# Designing a minibinder for an Actinomycetes TIR domain-containing protein

The target is a TIR domain-containing protein from Actinomycetes.

Target sequence: MEQPAEASIFLSWCHGDLAAKEALLSHLHLGTLAGVRIAWWEDSHLLLGADWRRQILARLAACDYGLLLLSPGFFASRFILDEELPRLLGPDADKVLPVMLKRVPLDGSRDLHGLDTRQIFTGSGGRCFTETRGAGRERFALDLTTAIRHRVLSDAA

Starting binder sequence: EEEYLSYKELIKILSEFYKIAKSYGFNSEDVKKFIIKVLKKFKNEGMTFDELFDEFVSFFKENDKNHNFERVLYSFLRFWIDLVYDFQSQ

Computed backbone of the complex, before any changes:
């Protein structure tokens, strides 16, 4: 049995999207993917102590990928834009897994900070996650899981 | 680092804290008692951002009956970062 490809994922999301983030993650099952082993940031036992900024930046520096839950609030977060995104997408880094959590226009009316040059994950019919319901949410999460697995395996090859 | 909270900043942070605590099923009376305690301390002696952060960590640790402390803290830290980064970077 071959060793799985290992990847650590930092989750980048705007605090205003808590309900949508929790709904997506309730359907997202990355711990059982064939051929890969995913370490979530939220599976870490490490946010003890007062230096919270240093801890976040350390995890961001150590991650293999950033799963970016895109929304209007994501692009309004100064910390995400100033600190997280430049460490995940730039001349020496292409670690982004961008996902349309909430509808963001792709028509050029909003600065997407280089993310518009990447394939952004959407569900069936180009739907963002919050445009899905019931079984459509499960399908969104399944297809996202498949896309993440493909990216990790492709990079490991 | 030892920057003191304004009343407006505190109220905004406590409002987001309430949403997080409710989302993770913390007892609403415990949350309200904690909020009242923090407001009273702030009114009597003021409070720094670091002092407030430590109060939240203690609350989540002491009142986490579902063994979700790390997950709750990570979600709260996102709120903390988004709000406090704006307050402190001006």
């Amino acid at each position: 049995m071959e060793q799985p490809a290992e990847a650590s994922i930092f989750l980048s999301w705007c605090h205003g999207d808590l309900a949508a983030k929790e709904a997506l993650l309730s359907h997202l099952h990355l711990g059982t993917l064939a051929g890969v082993r995913i370490a979530w940031w939220e599976d870490s036992h490490l946010l003890l102590g007062a230096d919270w900024r240093r801890q976040i930046l350390a995890r961001l520096a150590a991650c293999d990928y950033g799963l970016l839950l895109l929304s209007p609030g994501f692009f309004a977060s100064r910390f995400i834009l100033d600190e997280e995104l430049p460490r995940l997408l730039g001349p020496d880094a292409d670690k982004v897994l961008p996902v349309m959590l909430k509808r963001v226009p792709l028509d050029g009316s909003r600065d997407l900070h280089g993310l518009d040059t990447r394939q952004i994950f959407t569900g069936s019919g180009g739907r963002c996650f919050t445009e899905t319901r019931g079984a459509g949410r499960e399908r969104f999460a399944l297809d996202l899981t498949t896309a993440i697995r493909h990216r990790v395996l492709s990079d490991a090859a | 680092e030892e920057e003191y909270l304004s009343y407006k900043e505190l109220i905004k942070i406590l409002s987001e804290f309430y949403k997080i605590a409710k989302s993770y099923g913390f007892n609403s009376e415990d949350v309200k008692k904690f909020i009242i305690k923090v407001l009273k301390k702030f009114k009597n002696e003021g409070m720094t951002f670091d002092e407030l952060f430590d109060e939240f960590v203690s609350f989540f640790k002491e009142n986490d009956k579902n063994h979700n402390f790390e997950r709750v803290l990570y979600s709260f830290l996102r709120f903390w970062i988004d709000l406090v980064y704006d307050f402190q970077s001006q």

All structures and binding effects here are computed predictions, not measurements.

## Mutant 1

Q: Consider p.Tyr24Phe. Binder Tyr24, in helix 1, rests against target Glu22 and hydrogen-bonds to it. Does the substitution raise, lower or preserve predicted binding?

A: It preserves it, so the starting design remains the running best. Phe24 loses the hydrogen bond but contacts target Leu18 and Glu22, suggesting that the ring can do without its hydroxyl.

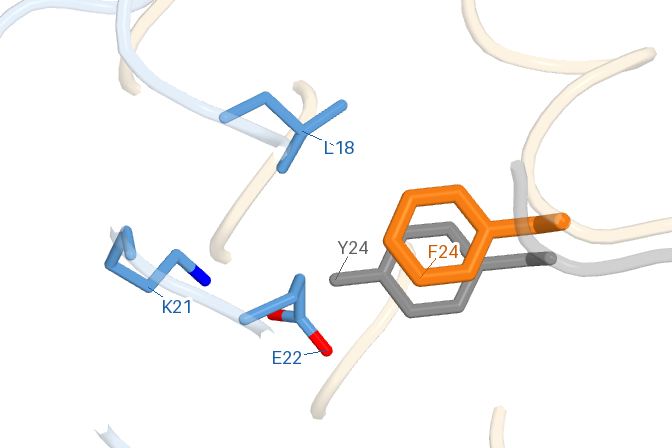
The p.Tyr24Phe site, with the old side chain gray, the new one orange, and target Leu18, Lys21 and Glu22 blue. Here and below, any dashes link polar atoms that lie close in one sampled model; the text goes by what most predictions agree on, which may be fewer bonds.

## Mutant 2

Q: In binder helix 4, Glu70 grazes target Ser44 and His45, and Arg71 forms a salt bridge with target Glu22. Binder Arg78 lies against target Trp13 and His15, hydrogen-bonds to the Trp13 backbone and pairs with Glu84. Does p.Glu70Asp + p.Arg71Gln + p.Arg78Gln lose predicted affinity?

A: Yes, a great deal, and it is dropped. The complex cannot be placed reliably, so its contacts are unknown. Removing positive charges that face target acids is a plausible cause, but no substitution can be singled out.

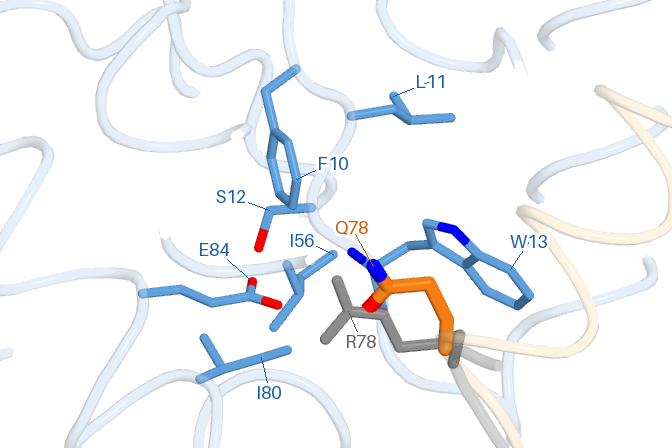
The p.Arg78Gln site with target Trp13, Glu84 and neighbors.

## Mutant 3

Q: Would p.Arg78Leu alone, replacing the binder arginine that engages target Trp13, His15 and Glu84, be predicted to mature affinity?

A: No, it erodes predicted affinity, and Arg78 stays. Leu78 retains only contact with target Trp13. A nonpolar side chain can supply neither the salt bridge nor the backbone hydrogen bond, which probably explains the loss.

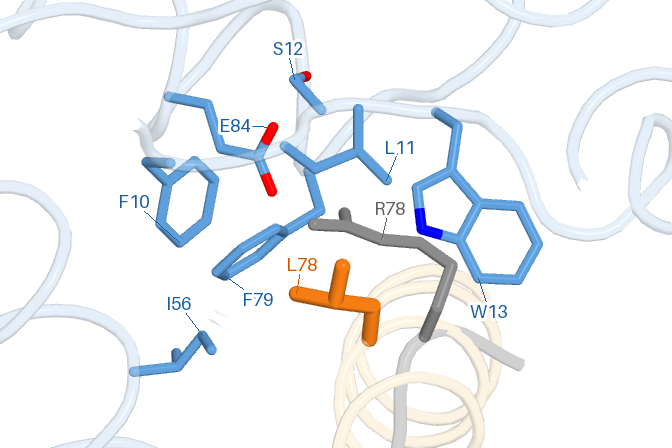
The p.Arg78Leu site with target Trp13, Phe79 and Glu84.

## Mutant 4

Q: Binder Tyr74, in helix 4, leans on target Trp41 and Glu42. Is the predicted effect of p.Tyr74Asp beneficial, detrimental or neutral?

A: Neutral, and Tyr74 is retained. Asp74 gives up target Glu42 but still touches Trp41 and hydrogen-bonds to it. The polar contact may make up for the missing ring.

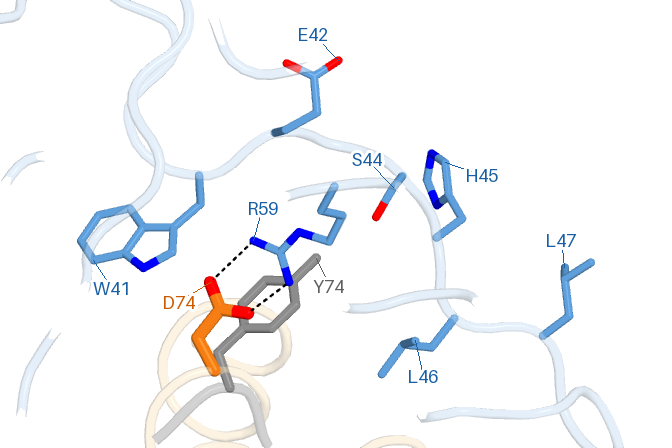
The p.Tyr74Asp site with target Trp41, Glu42 and Ser44.

## Mutant 5

Q: Consider p.Ile20Leu in binder helix 1, where Ile20 only brushes target Leu18. Does it raise, lower or preserve modelled binding?

A: It preserves it, leaving the running best unchanged. Leu20 makes the same marginal contact, as might be expected of a similar hydrophobic side chain.

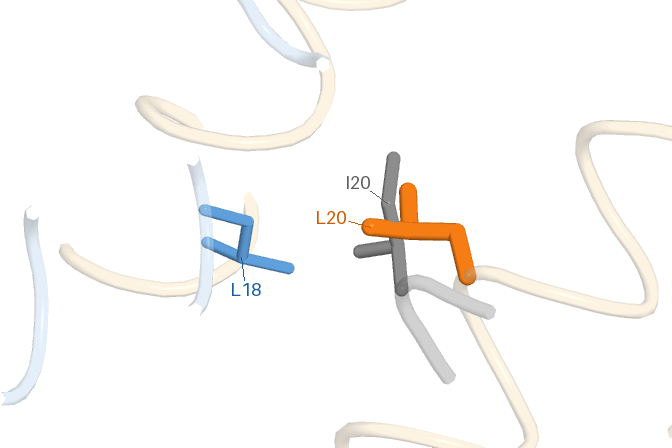
The p.Ile20Leu site beside target Leu18.

## Mutant 6

Q: Binder Ile81, in helix 4, nestles among target Trp52, Ile56 and Phe79. Does p.Ile81Tyr lose predicted affinity?

A: Yes, and Ile81 stays. Tyr81 keeps target Trp52 and Phe79 and gains contact and a hydrogen bond with Arg53, but loses Ile56. This hydrophobic patch seems to suit a compact branched side chain better than a long ring with a polar tip.

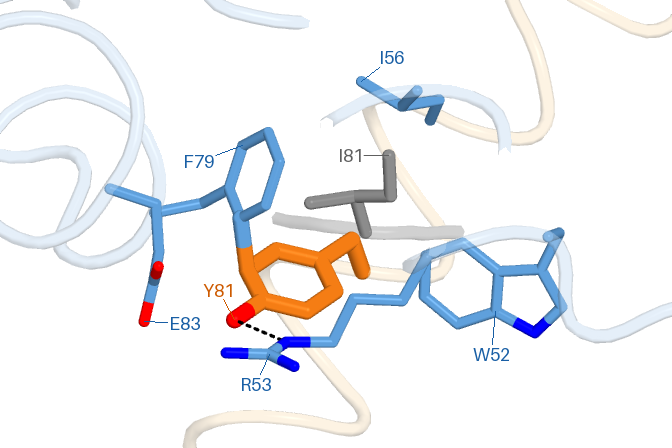
The p.Ile81Tyr site with target Trp52, Arg53, Ile56 and Phe79.

## Mutant 7

Q: Binder Phe53, in helix 3, sits against target Trp52. Would p.Phe53Lys be predicted to mature affinity?

A: No, predicted affinity erodes, and the substitution is discarded. Lys53 still reaches target Trp52, but binder Tyr74, Ser75 and Leu77 lose contact with target Glu42, Trp13 and Ile56, respectively. The ring may help seat helix 4 in a way that flexible, charged lysine cannot.

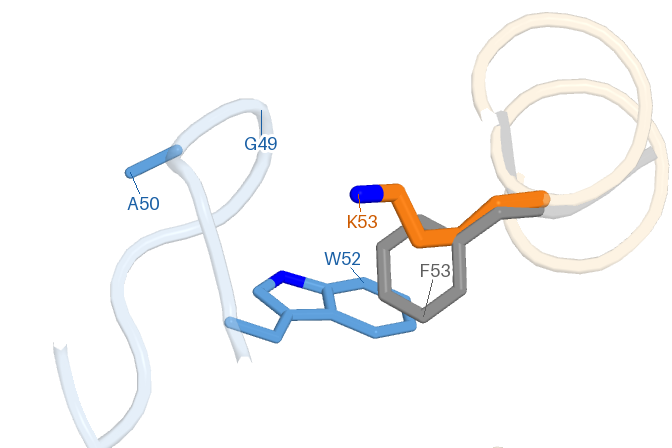
The p.Phe53Lys site with target Gly49, Ala50 and Trp52.

## Mutant 8

Q: Binder Asp82, in helix 4, touches target His15 and hydrogen-bonds to its backbone, its side chain and target Ser77. Which label fits the prediction for p.Asp82Glu: beneficial, detrimental or neutral?

A: Beneficial, and this becomes the running best. Glu82 has the same partners, so the contacts do not explain the gain. Its extra methylene may let the carboxylate reach these target loops with less strain.

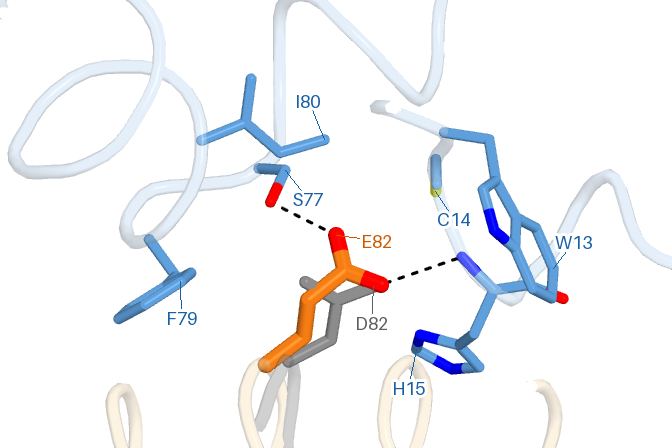
The p.Asp82Glu site with target Cys14, His15 and Ser77.

## Mutant 9

Q: Consider p.Tyr24Asp + p.Leu73Ala + p.Asp86Ser. Binder Tyr24 now contacts target Leu18 as well as Glu22. In binder helix 4, Leu73 has no lasting target partner and Asp86 skims target Arg78. Does predicted binding rise, fall or hold?

A: It falls sharply, and none is kept. Asp24 disengages, Ala73 and Ser86 only graze target Leu48 and Arg78, respectively, and binder Tyr74 gains target Trp13. Trading a ring for an acid near target Glu22 could be costly, though its share is not isolated.

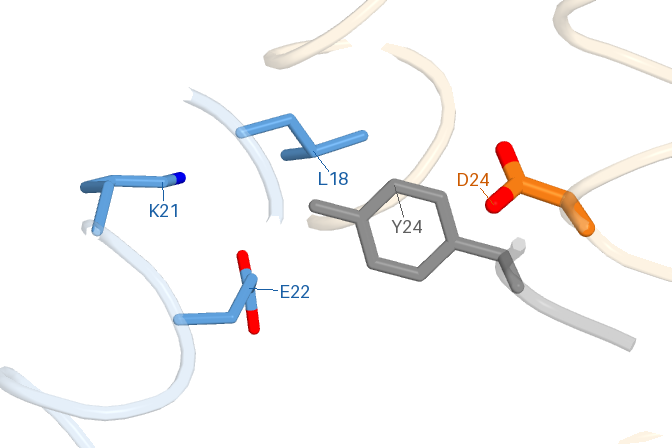
The p.Tyr24Asp site with target Leu18, Lys21 and Glu22.

## Mutant 10

Q: Binder Leu73 makes no persistent contact with the target. Does p.Leu73Arg lose predicted affinity?

A: Yes, so Leu73 remains. Arg73 reaches target Leu48 and hydrogen-bonds to the Ser44 backbone, but binder Tyr24 loses target Glu22 and binder Leu77 loses target Ile56. The new contacts appear to come at the expense of the wider fit.

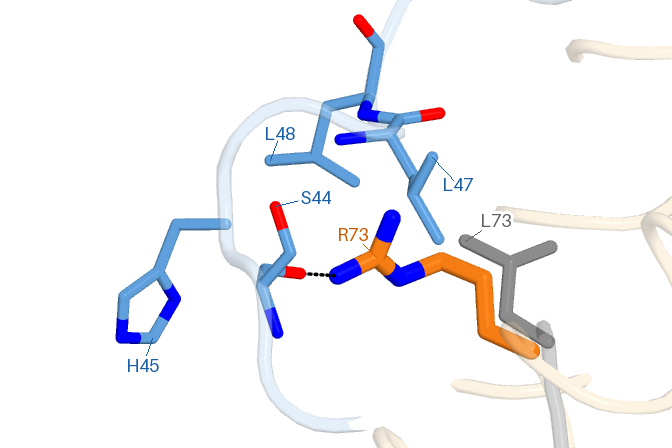
The p.Leu73Arg site with target Ser44, His45 and Leu48.

## Mutant 11

Q: Binder Glu55, in helix 3, has no regular target partner. Would p.Glu55Ile be expected to mature affinity?

A: No, predicted affinity stays flat, and the running best stands. Ile55 also finds no partner, which probably explains why removing the charge matters little.

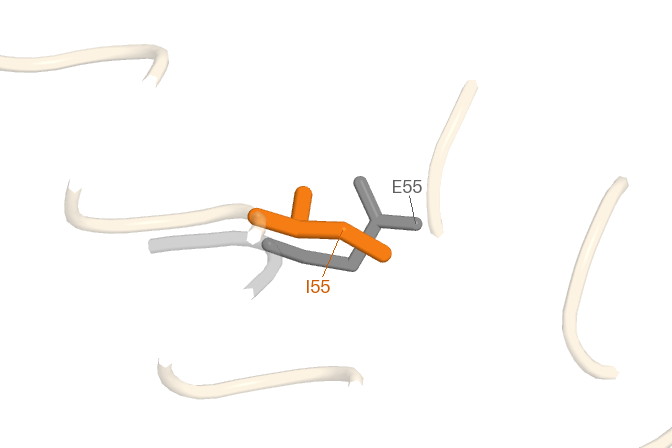
The p.Glu55Ile site, with no target residue near enough to draw.

## Mutant 12

Q: In binder helix 4, Leu73 is unengaged, Leu77 contacts target Leu46, Trp52 and Ile56, and Glu82 hydrogen-bonds to target His15 and Ser77. Is p.Leu73Phe + p.Leu77Tyr + p.Glu82Trp predicted to be beneficial, detrimental or neutral?

A: Strongly detrimental, and it is set aside. Phe73 reaches target Leu48, Tyr77 loses Ile56, and Trp82 touches His15 without the former hydrogen bonds. Binder Asp86 gains bonds to target Ser77 and the Arg78 backbone, while binder Ser75 and Tyr85 lose theirs to target Lys21 and Asp82. Added bulk and the missing carboxylate may both contribute.

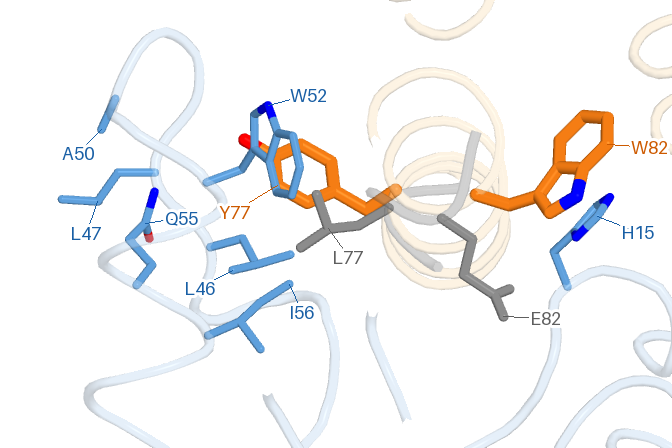
The p.Leu77Tyr and p.Glu82Trp sites with target His15, Leu46, Trp52 and Ile56.

## Mutant 13

Q: Consider p.Glu70Leu + p.Tyr74Ile + p.Trp80Ile in binder helix 4. Glu70 brushes target Ser44, Tyr74 rests on Trp41, and Trp80 on Trp52. Is predicted binding raised, lowered or preserved?

A: It is greatly lowered, and the running best stands. Leu70 skims target Glu42 and Ser44, Ile74 trades Trp41 for Glu42, and Ile80 keeps Trp52. Binder Tyr24 also loses target Leu18 and Glu22. The smaller aliphatic side chains may seat the binder less well, but their effects cannot be separated.

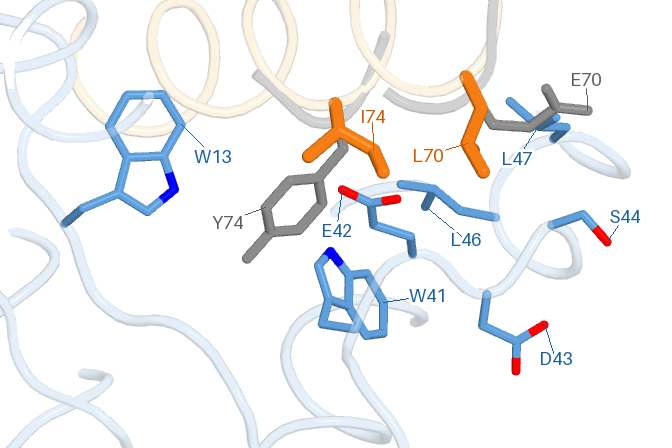
The p.Tyr74Ile and p.Glu70Leu sites with target Trp41, Glu42 and Ser44.

## Mutant 14

Q: Binder Ser23, in helix 1, makes only glancing contact with target Leu18. Does p.Ser23Phe lose predicted affinity?

A: No, it gains predicted affinity and becomes the running best, keeping Glu82. Phe23 spreads across Leu18, Ala19 and Glu22 on a target helix, probably burying nonpolar surface that serine leaves exposed.

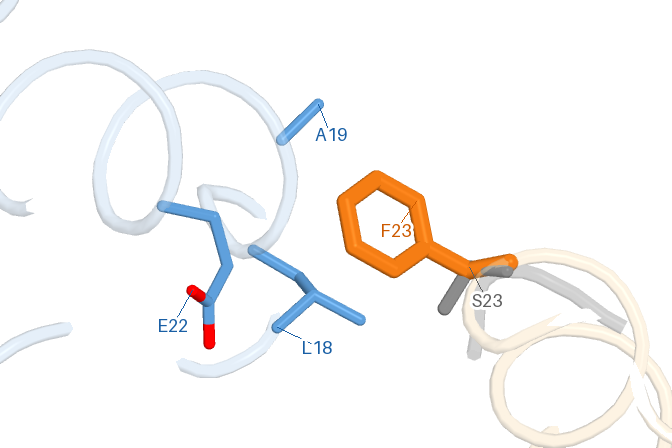
The p.Ser23Phe site with target Leu18, Ala19 and Glu22.

## Mutant 15

Q: Binder Lys61, in helix 3, lacks a stable target contact. Binder Glu70 now hydrogen-bonds to target His45, while binder Tyr74 contacts target Trp41, Glu42 and Leu46 and bonds to the Ser44 backbone. Would p.Lys61Ile + p.Glu70Lys + p.Tyr74Gln be predicted to mature affinity?

A: No, predicted affinity stays flat, and none is adopted. Ile61 and Lys70 are unengaged, while Gln74 touches target Trp41 and hydrogen-bonds to its backbone. As with Asp74, a polar contact there may stand in for the ring.

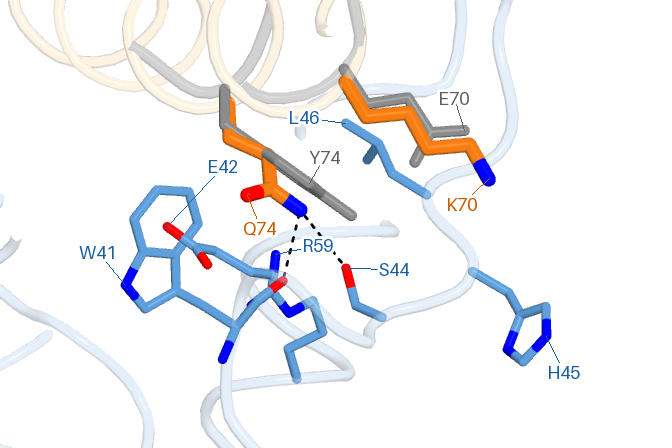
The p.Tyr74Gln and p.Glu70Lys sites with target Trp41, Glu42, Ser44, His45 and Leu46.

## Mutant 16

Q: Binder Leu5 lies in a loop, without sustained target contact. Is the computed effect of p.Leu5Ile beneficial, detrimental or neutral?

A: Neutral, so Leu5 stays. Ile5 is equally uninvolved, consistent with a conservative swap outside the interface.

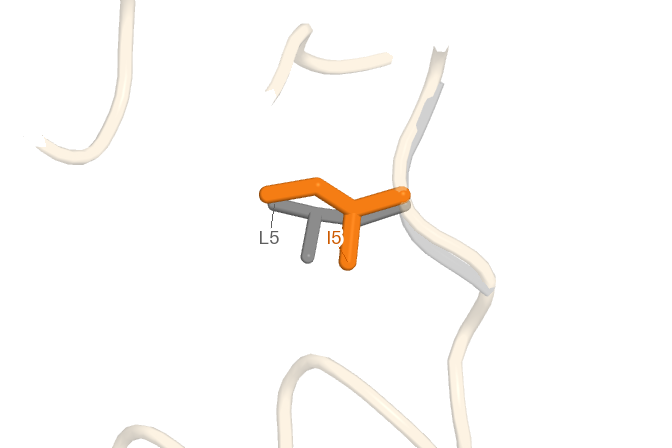
The p.Leu5Ile site, with no target residue close enough to show.

## Mutant 17

Q: Consider p.Glu1Ser + p.Phe53Tyr + p.Leu77Gln. Binder Glu1, in the terminal loop, has no consistent partner. Binder Phe53 contacts target Trp52, and binder Leu77 contacts target Leu46, Trp52 and Ile56. Does predicted binding rise, fall or hold?

A: It rises, and all three join the running best. Ser1 grazes target Ala50, Tyr53 shifts to Leu48, and Gln77 only brushes Leu46. Binder Tyr74 gains a hydrogen bond to target Trp13, while binder Arg78 loses one to the target Leu11 backbone. These contacts do not clearly explain the gain, and no single substitution can be credited.

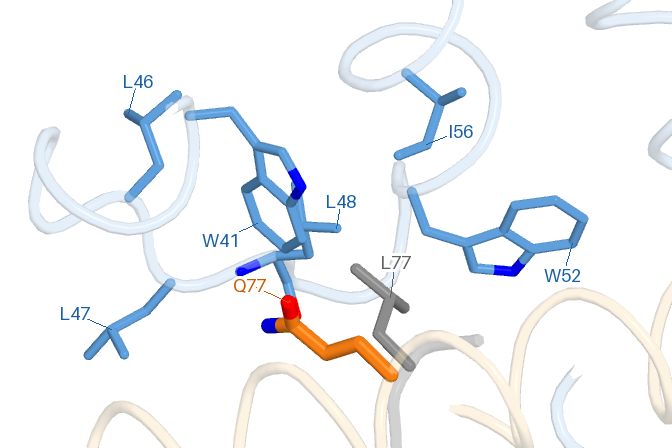
The p.Leu77Gln site with target Leu46, Leu48, Trp52 and Ile56.

## Mutant 18

Q: Binder Asp54, in helix 3, holds no lasting contact with the target. Does p.Asp54Asn lose predicted affinity?

A: No, predicted affinity is preserved, and Asp54 is retained. Asn54 merely skims target Gly49, so the charge at this peripheral position seems unimportant.

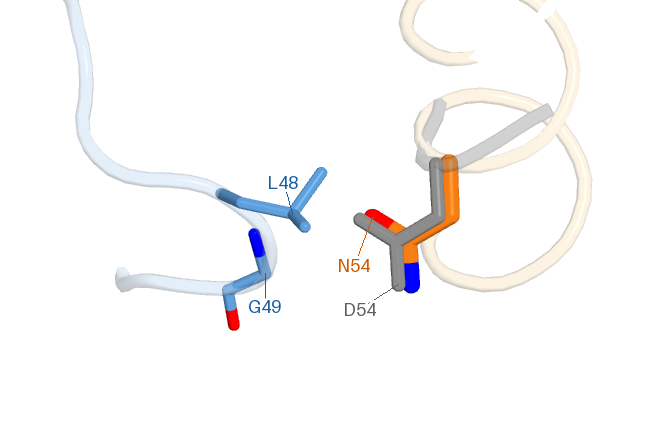
The p.Asp54Asn site with target Leu48 and Gly49.

## The final design

The overall best is mutant 17, carrying p.Glu1Ser + p.Ser23Phe + p.Phe53Tyr + p.Leu77Gln + p.Asp82Glu. It is predicted to bind far better than the starting design, and its interface is modelled with confidence.

Final binder sequence: SEEYLSYKELIKILSEFYKIAKFYGFNSEDVKKFIIKVLKKFKNEGMTFDELYDEFVSFFKENDKNHNFERVLYSFQRFWIELVYDFQSQ

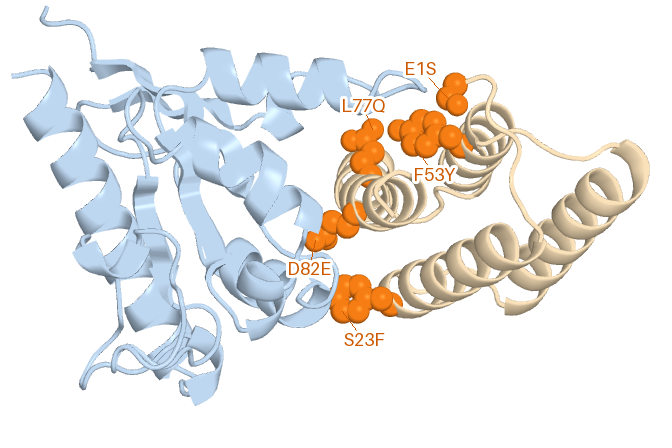
The final complex, with the target pale blue, the binder pale orange and the substituted side chains as orange spheres.

## What the target wants

The predictions favor an interface carried by binder helix 4. They favor arginine at binder position 78, engaging target Trp13 and Glu84, and glutamate over aspartate at 82, facing target His15 and Ser77. At 81, compact isoleucine suits target Trp52, Ile56 and Phe79. Binder Arg71 and Ser75 add polar contacts around target Glu22 and Lys21, while binder Trp80 and Tyr85 cover target Trp52 and the Arg78–Glu83 stretch, though none of these is tested alone.

On helix 1, the predictions favor aromatic rings at binder positions 23 and 24, over target Leu18 and Glu22. A ring also seems preferable at 53. Position 74 tolerates polar replacements that keep hold of target Trp41, and 77 need not be hydrophobic, at least alongside Ser1 and Tyr53.

The predictions disfavor binder Leu78, Tyr81, Lys53 and Arg73 individually. Removing the arginines at 71 and 78, placing an acid at 24, crowding helix 4 with new rings, and replacing its rings at 74 and 80 with isoleucine all fare badly, but only combinations support those warnings.